# Designing a minibinder against FlhD

The target is the flagellar transcriptional regulator FlhD from Pseudidiomarina piscicola.

Target sequence: MKSLLEEVQELNMTFLMLAQRLIADDRFAAIAKMNITDEQCNVIEKLSASDIIALSKRNQFLFSFELSGDEVERSLSTGRGSNSMTKAAHLSIALLNKEAV

Starting binder sequence: SDEIERVYEVLAEIGRRRSKSMLSALLYIAENLEDDAPSDEEFVERVEKALAKNFGPELAEEFLALLN

The predicted pose of the binder on its target:
């Protein structure tokens, strides 16, 4: 059975490897989706495999849970359907298409 | 809400000045923050803070300037 520390280190390694892949694919998407900074992207993209292994062996997560208790409760209980949310999603799609062609 | 629409339009303008990738990233951030924000005022504040954190204070300042 893996220890909790071993599991934390494996998640840290997965996080760094995924971050490298996402940064290589779309840097701004990595920043947005992983909630990292442009400076962190510069560091992460240059890490060697041995660097990733070394960083992953910390005794704390390299990432954090970003939602507050209120935000979690709102997300799980907001089955109320909001016209503003539907409208915002529609607007976001329209704004992206304005840039496409 | 008019305030929410203005936020998206301002973020779209900032993104268009830079790249399609930046545009998509800014809209993605706004969509996620809108879902969790309890009010329009809180939404604006969270967008500003996310821009400052992830992209730097200059982008957050541009957002506020264009918003108003």
């Amino acid at each position: 059975m893996k220890s909790l520390l071993e599991e934390v280190q494996e998640l840290n390694m997965t996080f760094l490897m995924l971050a490298q892949r996402l940064i290589a694919d779309d840097r701004f998407a990595a920043i947005a989706k992983m909630n990292i900074t442009d400076e962190q992207c510069n560091v992460i993209e240059k890490l060697s495999a041995s660097d990733i292994i070394a960083l992953s062996k910390r005794n704390q997560f390299l990432f954090s849970f970003e939602l507050s208790g209120d935000e979690v409760e709102r997300s799980l209980s907001t089955g109320r359907g909001s016209n503003s949310m539907t409208k915002a999603a529609h607007l976001s799609i329209a704004l992206l298409n304005k840039e496409a062609v | 809400s008019d305030e929410i629409e203005r936020v998206y339009e301002v973020l779209a303008e900032i993104g268009r000045r830079r790249s399609k990738s930046m545009l998509s990233a800014l809209l993605y951030i706004a969509e996620n923050l809108e879902d969790d924000a309890p009010s329009d005022e809180e939404f604006v504040e969270r967008v500003e803070k996310a821009l400052a954190k992830n992209f730097g204070p200059e982008l957050a300042e541009e957002f506020l300037a264009l918003l108003n």

Every structure and binding outcome here is computed, and none is measured.

## Methionine at 27, glutamate at 36

With methionine in place of the binder's Leu27 and glutamate in place of Asp36, both in helix 2, the binder is predicted to bind less tightly. Neither it nor the starting design docks reliably, so contacts cannot explain the difference. The starting design remains the template, the best design so far.

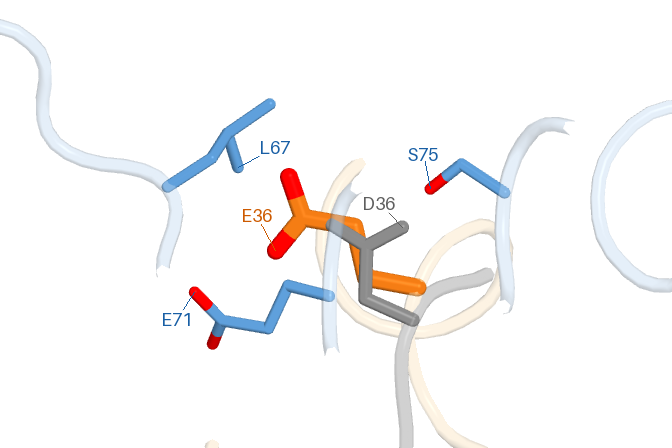
Glutamate in place of Asp36 near target Leu67, Glu71 and Ser75, with the old side chain gray, the new one orange and target residues blue. The close-ups each come from a single predicted structure, whose polar contacts are dashed; some don't hold up in repeat predictions, and the text doesn't count them.

## Arginine at 35 and 53

For the variant with arginine in place of both Asp35 (helix 2) and Lys53 (helix 3), predicted affinity improves. A credible pose appears. Arg53 hydrogen-bonds to the target's Asn35, including its backbone, while Arg35 only grazes target Arg74, Ser75 and Met85. Arginine's branched tip is a versatile hydrogen-bond donor, which may suit Asn35, but neither substitution is tested alone. This variant becomes the template.

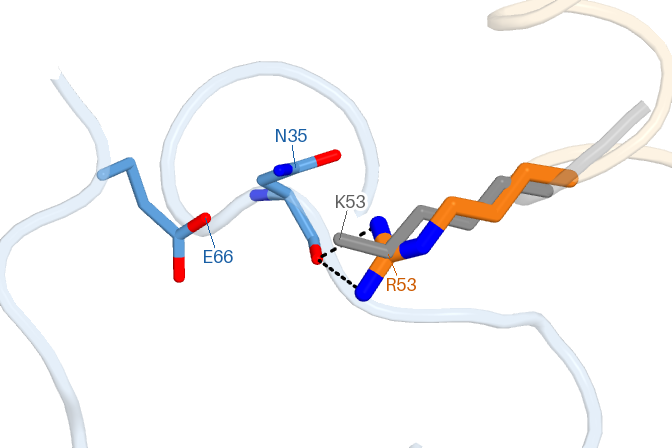
Arginine in place of Lys53, with target Asn35 and Glu66.

## Alanine at 36, arginine at 54

With the template as the baseline, alanine in place of Asp36 and arginine in place of Asn54 (helix 3) raise predicted affinity. Alanine keeps the packing against target Glu71 and the backbone hydrogen bond to Arg74, while removing a negative charge beside that glutamate.

Asn54 lies against target Ile31 and hydrogen-bonds to Asn35 and the Ile36 backbone. Arg54 gives up the Ile36 bond but keeps the others, packs against Asn35, bonds to the backbone of Ile31 and Ala32, and makes a backbone-to-backbone bond with Asp38. Target Arg80 also gains a hydrogen bond with the binder's Ala37 backbone and a salt bridge with its Asp40. Either substitution could be responsible, and both carry forward.

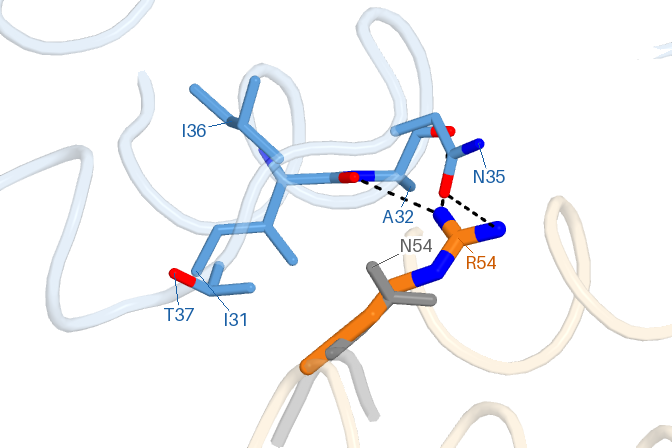
Arginine in place of Asn54, with target Ile31, Ala32, Asn35, Ile36 and Thr37.

## Asparagine at 28, glycine at 36

Swap in asparagine for Tyr28 and glycine for Ala36, both in helix 2, and the result is a weaker binder in the model. The pose becomes uncertain. Asparagine probably cannot replace the ring that rests on target Ala32 and Lys33, and glycine may loosen the helix beside Glu71 and Arg74. The template stands.

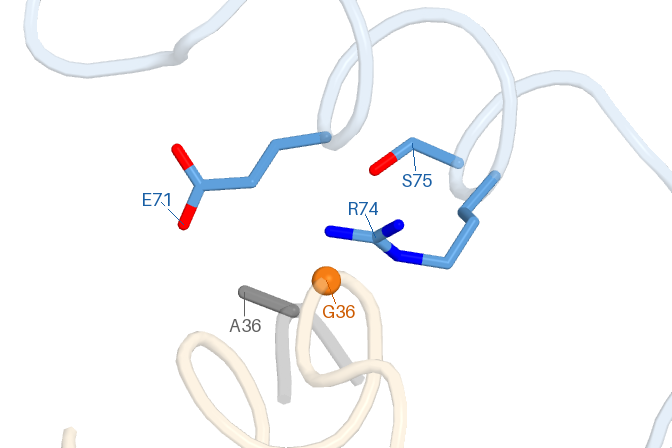
Glycine in place of Ala36, with target Glu71, Arg74 and Ser75.

## Proline at 20, aspartate at 36

Assuming the binder acquires proline in place of Lys20 (helix 2) and aspartate in place of Ala36, the complex is expected to be less stable. Proline loses lysine's salt bridge to target Glu99 and makes no lasting contact. Aspartate keeps alanine's contacts but returns a negative charge to the neighborhood of Glu71. Either cost could outweigh new packing between the binder's Arg53 and target Thr37. Neither substitution is kept.

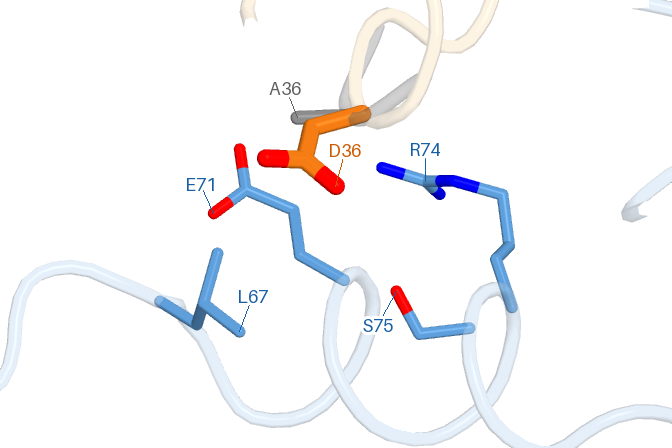
Aspartate in place of Ala36, with target Leu67, Glu71, Arg74 and Ser75.

## Leucine at 8, methionine at 31

According to the structural model, leucine in place of Tyr8 (helix 1) and methionine in place of Glu31 (helix 2) leave binding essentially unaffected. Leucine covers target Ala88 and Leu91, as tyrosine does. Methionine loses glutamate's hydrogen bond to target Ser92 but still lies against it, adding Ala88 and Ala89. Nonpolar contact may compensate for the lost bond. The template is unchanged.

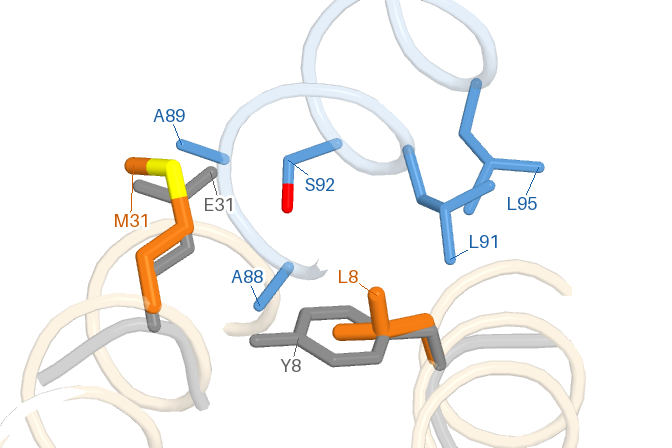
Leucine in place of Tyr8 and methionine in place of Glu31, with target Ala88, Ala89, Leu91, Ser92 and Leu95.

## Leucine at 36

With leucine in place of Ala36, the binder is predicted to bind more tightly. Leucine preserves the contacts with target Glu71 and Arg74 and also reaches the target's Leu67, while the binder's Arg53 settles against Thr37. This lone substitution suggests that the site rewards a nonpolar side chain long enough to meet Leu67. Leu36 joins the template.

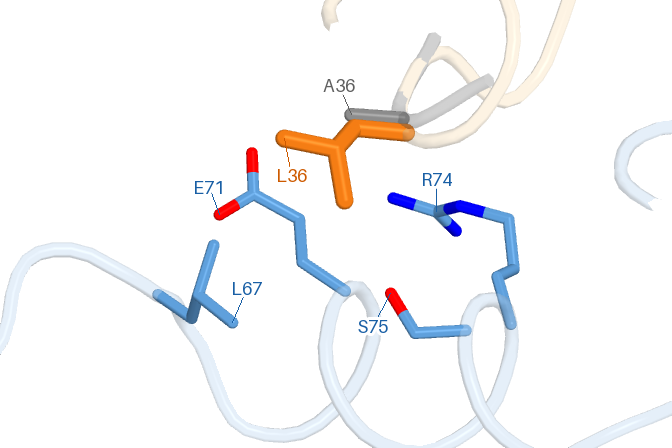
Leucine in place of Ala36, with target Leu67, Glu71, Arg74 and Ser75.

## Alanine at 8, histidine at 36

For the variant with alanine in place of Tyr8 and histidine in place of Leu36, computed affinity declines. Histidine retains leucine's contacts and adds a hydrogen bond to target Ser75. Alanine keeps target Ala88 but trades Leu91 for Met85.

Neighboring contacts shift too. The binder's Glu5 and Ala12 leave target Leu91 and Leu95, its Ile4 meets Ser84 and Met85, and its Leu27 moves from Ser92 to Ala89. Losing bulk at position 8 plausibly lets helix 1 slip, although histidine may share the blame. The template stands.

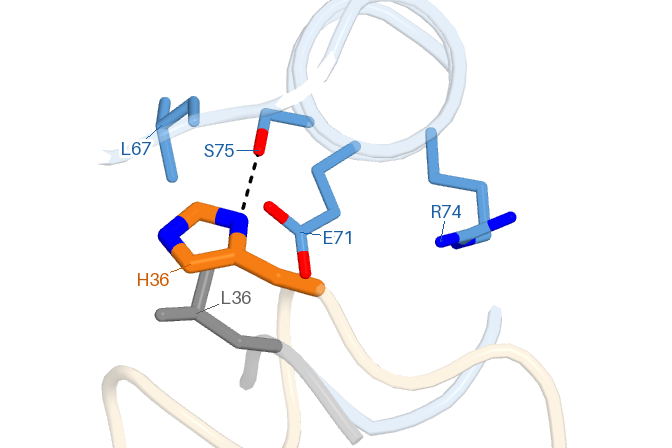
Histidine in place of Leu36, with target Leu67, Glu71, Arg74 and Ser75.

## Isoleucine at 53, glutamate at 54

Relative to the template, isoleucine in place of Arg53 and glutamate in place of Arg54 sharply lower predicted affinity. No reliable pose remains. The arginines hydrogen-bond to target Asn35, and Arg54 also to the backbone of Ile31 and Ala32. Neither new side chain can donate such bonds, and glutamate may be repelled by target Asp38. Both arginines stay.

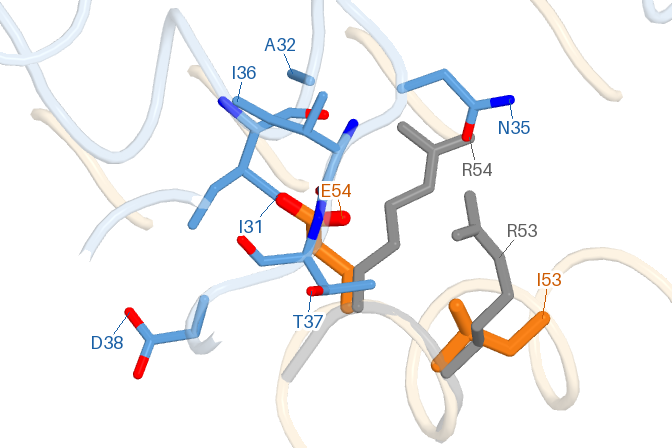
Glutamate in place of Arg54 and isoleucine in place of Arg53, overlaid on the earlier pose with target Ile31, Ala32, Asn35, Ile36, Thr37 and Asp38.

## Alanine at 21, valine at 39

Swap in alanine for Ser21 (helix 2) and valine for Ser39 (a loop), and the binder ends up far weaker in the prediction. It no longer docks convincingly. Alanine lacks the hydroxyl with which Ser21 can hydrogen-bond to target Asp26. Ser39 merely brushes target Arg80, but valine might disturb the loop leading into helix 3. The two effects cannot be separated, and both serines stay.

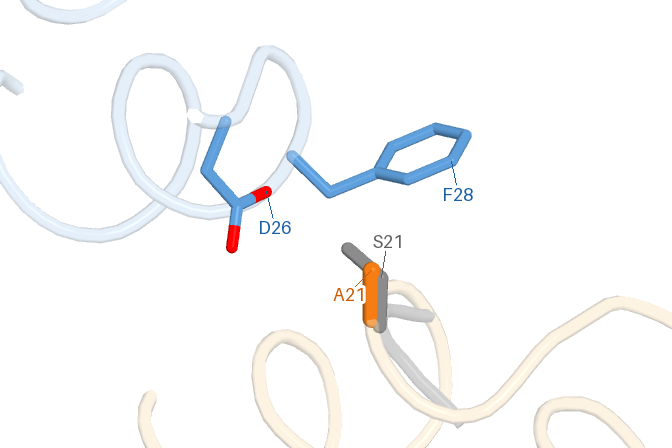
Alanine in place of Ser21, with target Asp26 and Phe28.

## Aspartate at 38

Assuming the binder acquires aspartate in place of Pro38, in that same loop, the modelled complex is about as stable as before. Packing against target Arg74 gives way to a salt bridge with it. The charge pair may only repay the loss of proline's packing and rigidity. The template keeps proline.

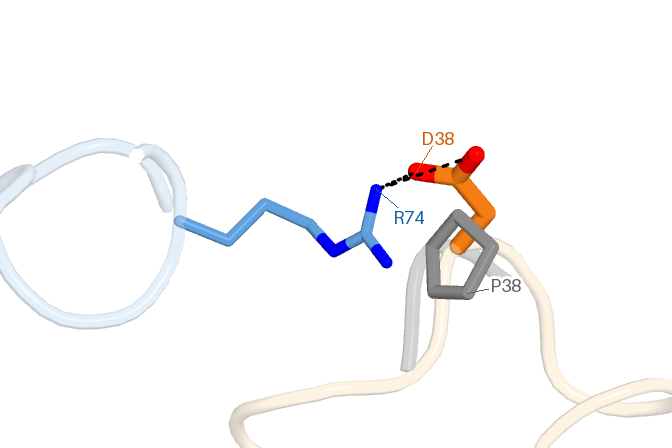
Aspartate in place of Pro38, with target Arg74.

## Glutamine at 36

According to the model, glutamine in place of Leu36 decreases binding. Glutamine still lies against target Glu71 but loses both the Leu67 contact and the backbone hydrogen bond to Arg74. Length alone seems insufficient here, since a polar amide is a poor partner for the target's leucine. Leu36 stays.

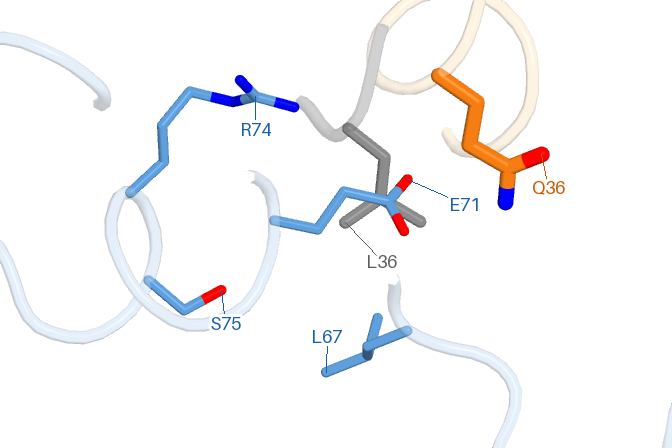
Glutamine in place of Leu36, with target Leu67, Glu71, Arg74 and Ser75.

## Methionine at 46

With methionine in place of Arg46 (helix 3), the binder should bind about as tightly as the template, the model predicts. Arginine forms a salt bridge with target Glu71 but sits near the positive Arg74. Methionine only skims Glu71, and the binder's Arg53 leaves target Thr37. Removing an attraction and a repulsion together may roughly cancel. Arg46 is retained.

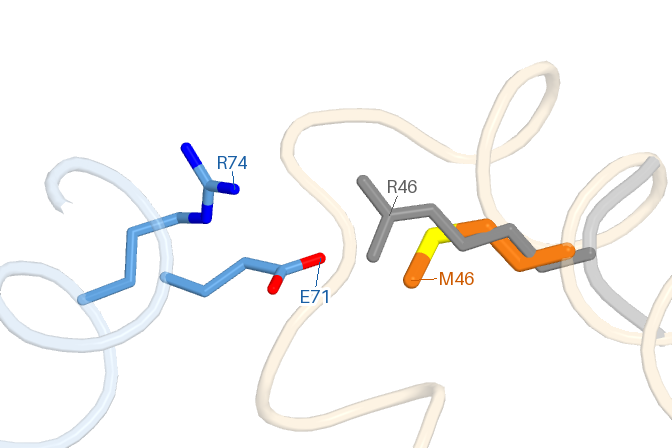
Methionine in place of Arg46, with target Glu71 and Arg74.

## Isoleucine at 19, phenylalanine at 27

For the variant with isoleucine in place of Ser19 (a loop) and phenylalanine in place of Leu27, predicted affinity declines steeply. The model finds no dependable pose. Leu27 nestles against target Ser92, Leu95 and Leu96, where a rigid ring may be too large. Ser19 has only glancing contact with target Phe28, though isoleucine could distort its loop. Neither substitution is kept.

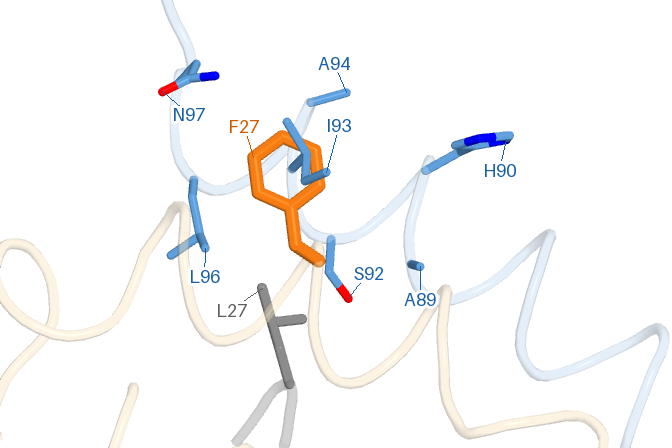
Phenylalanine in place of Leu27, overlaid on the earlier pose with target Ala89, His90, Ser92, Ile93, Ala94, Leu96 and Asn97.

## Phenylalanine at 28, alanine at 67

Against the template, phenylalanine in place of the binder's Tyr28 and alanine in place of its Leu67 (helix 4) raise computed affinity. Phenylalanine rests on target Ala32 and Lys33 just as tyrosine does, so the hydroxyl appears dispensable. Position 67 makes no persistent target contact with either side chain. The binder's Arg16 gains packing against target Glu99, while Arg53 loses Thr37. These contacts do not clearly explain the gain. Both substitutions enter the template.

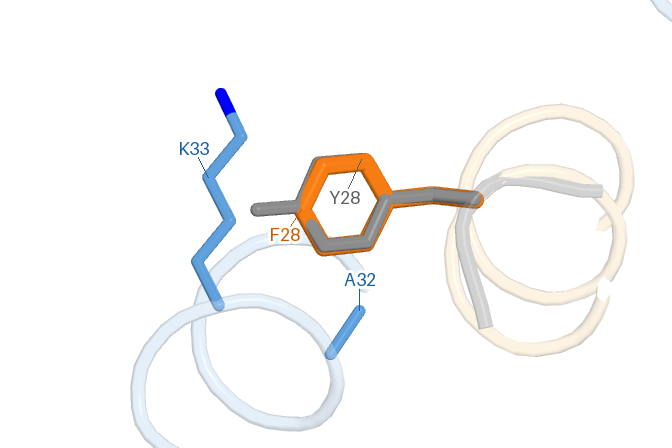
Phenylalanine in place of Tyr28, with target Ala32 and Lys33.

## Isoleucine at 23

Swap in isoleucine for Leu23 (helix 2) and the binder is expected to be weaker. Leucine lies against target Leu96 and Glu99, whereas isoleucine holds no stable contact. The two are isomers, so shape is the likely cause: isoleucine branches closer to the backbone. Leu23 stays.

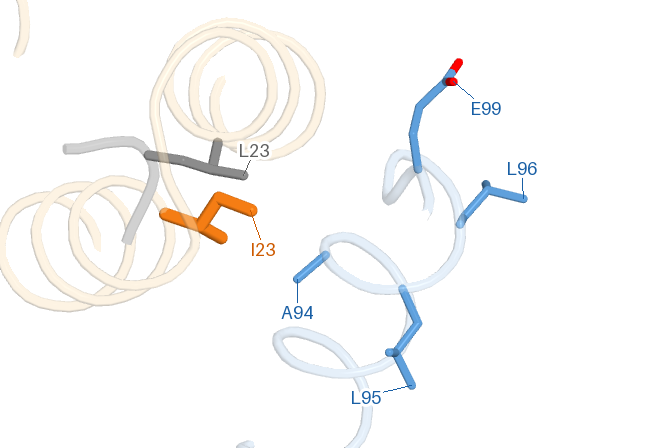
Isoleucine in place of Leu23, with target Ala94, Leu95, Leu96 and Glu99.

## The final design and what FlhD wants

The best design carries Phe28, Arg35, Leu36, Arg53, Arg54 and Ala67. It has a confidently modelled interface and is predicted to bind far better than the starting design.

Final binder sequence: SDEIERVYEVLAEIGRRRSKSMLSALLFIAENLERLAPSDEEFVERVEKALARRFGPELAEEFLALAN

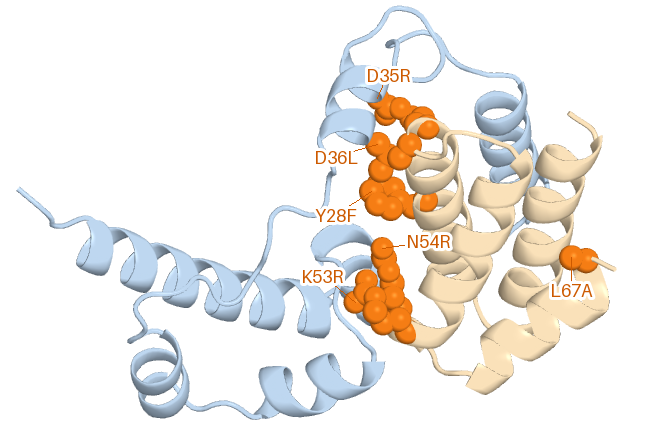
The final complex, with the target pale blue, the binder pale orange and side chains that differ from the start as orange spheres.

The predictions favor well-fitted nonpolar side chains along the target helix bearing Ala88, Leu91, Leu95 and Leu96: a bulky residue at binder position 8 and leucines at 23 and 27. An aromatic ring at 28 suits target Ala32 and Lys33, while the binder's Met22, Ala25 and Phe55 cover the target's Phe28. At position 36, leucine is favored, reaching target Leu67 without placing a negative charge beside Glu71.

Among polar contacts, the predictions favor arginines at binder positions 53 and 54 for target Asn35 and the nearby backbone, serine at 21 for Asp26, and aspartate at 40 for Arg80. Binder positions 31, 38 and 46 appear more tolerant.

The clearest things to avoid are isoleucine at 23 and glutamine at 36, each tested alone. Paired substitutions also caution against shrinking positions 8 or 28, enlarging 27, putting proline at 20 or glycine at 36, making the serines at 19, 21 and 39 nonpolar, and removing the hydrogen-bond donors at 53 and 54.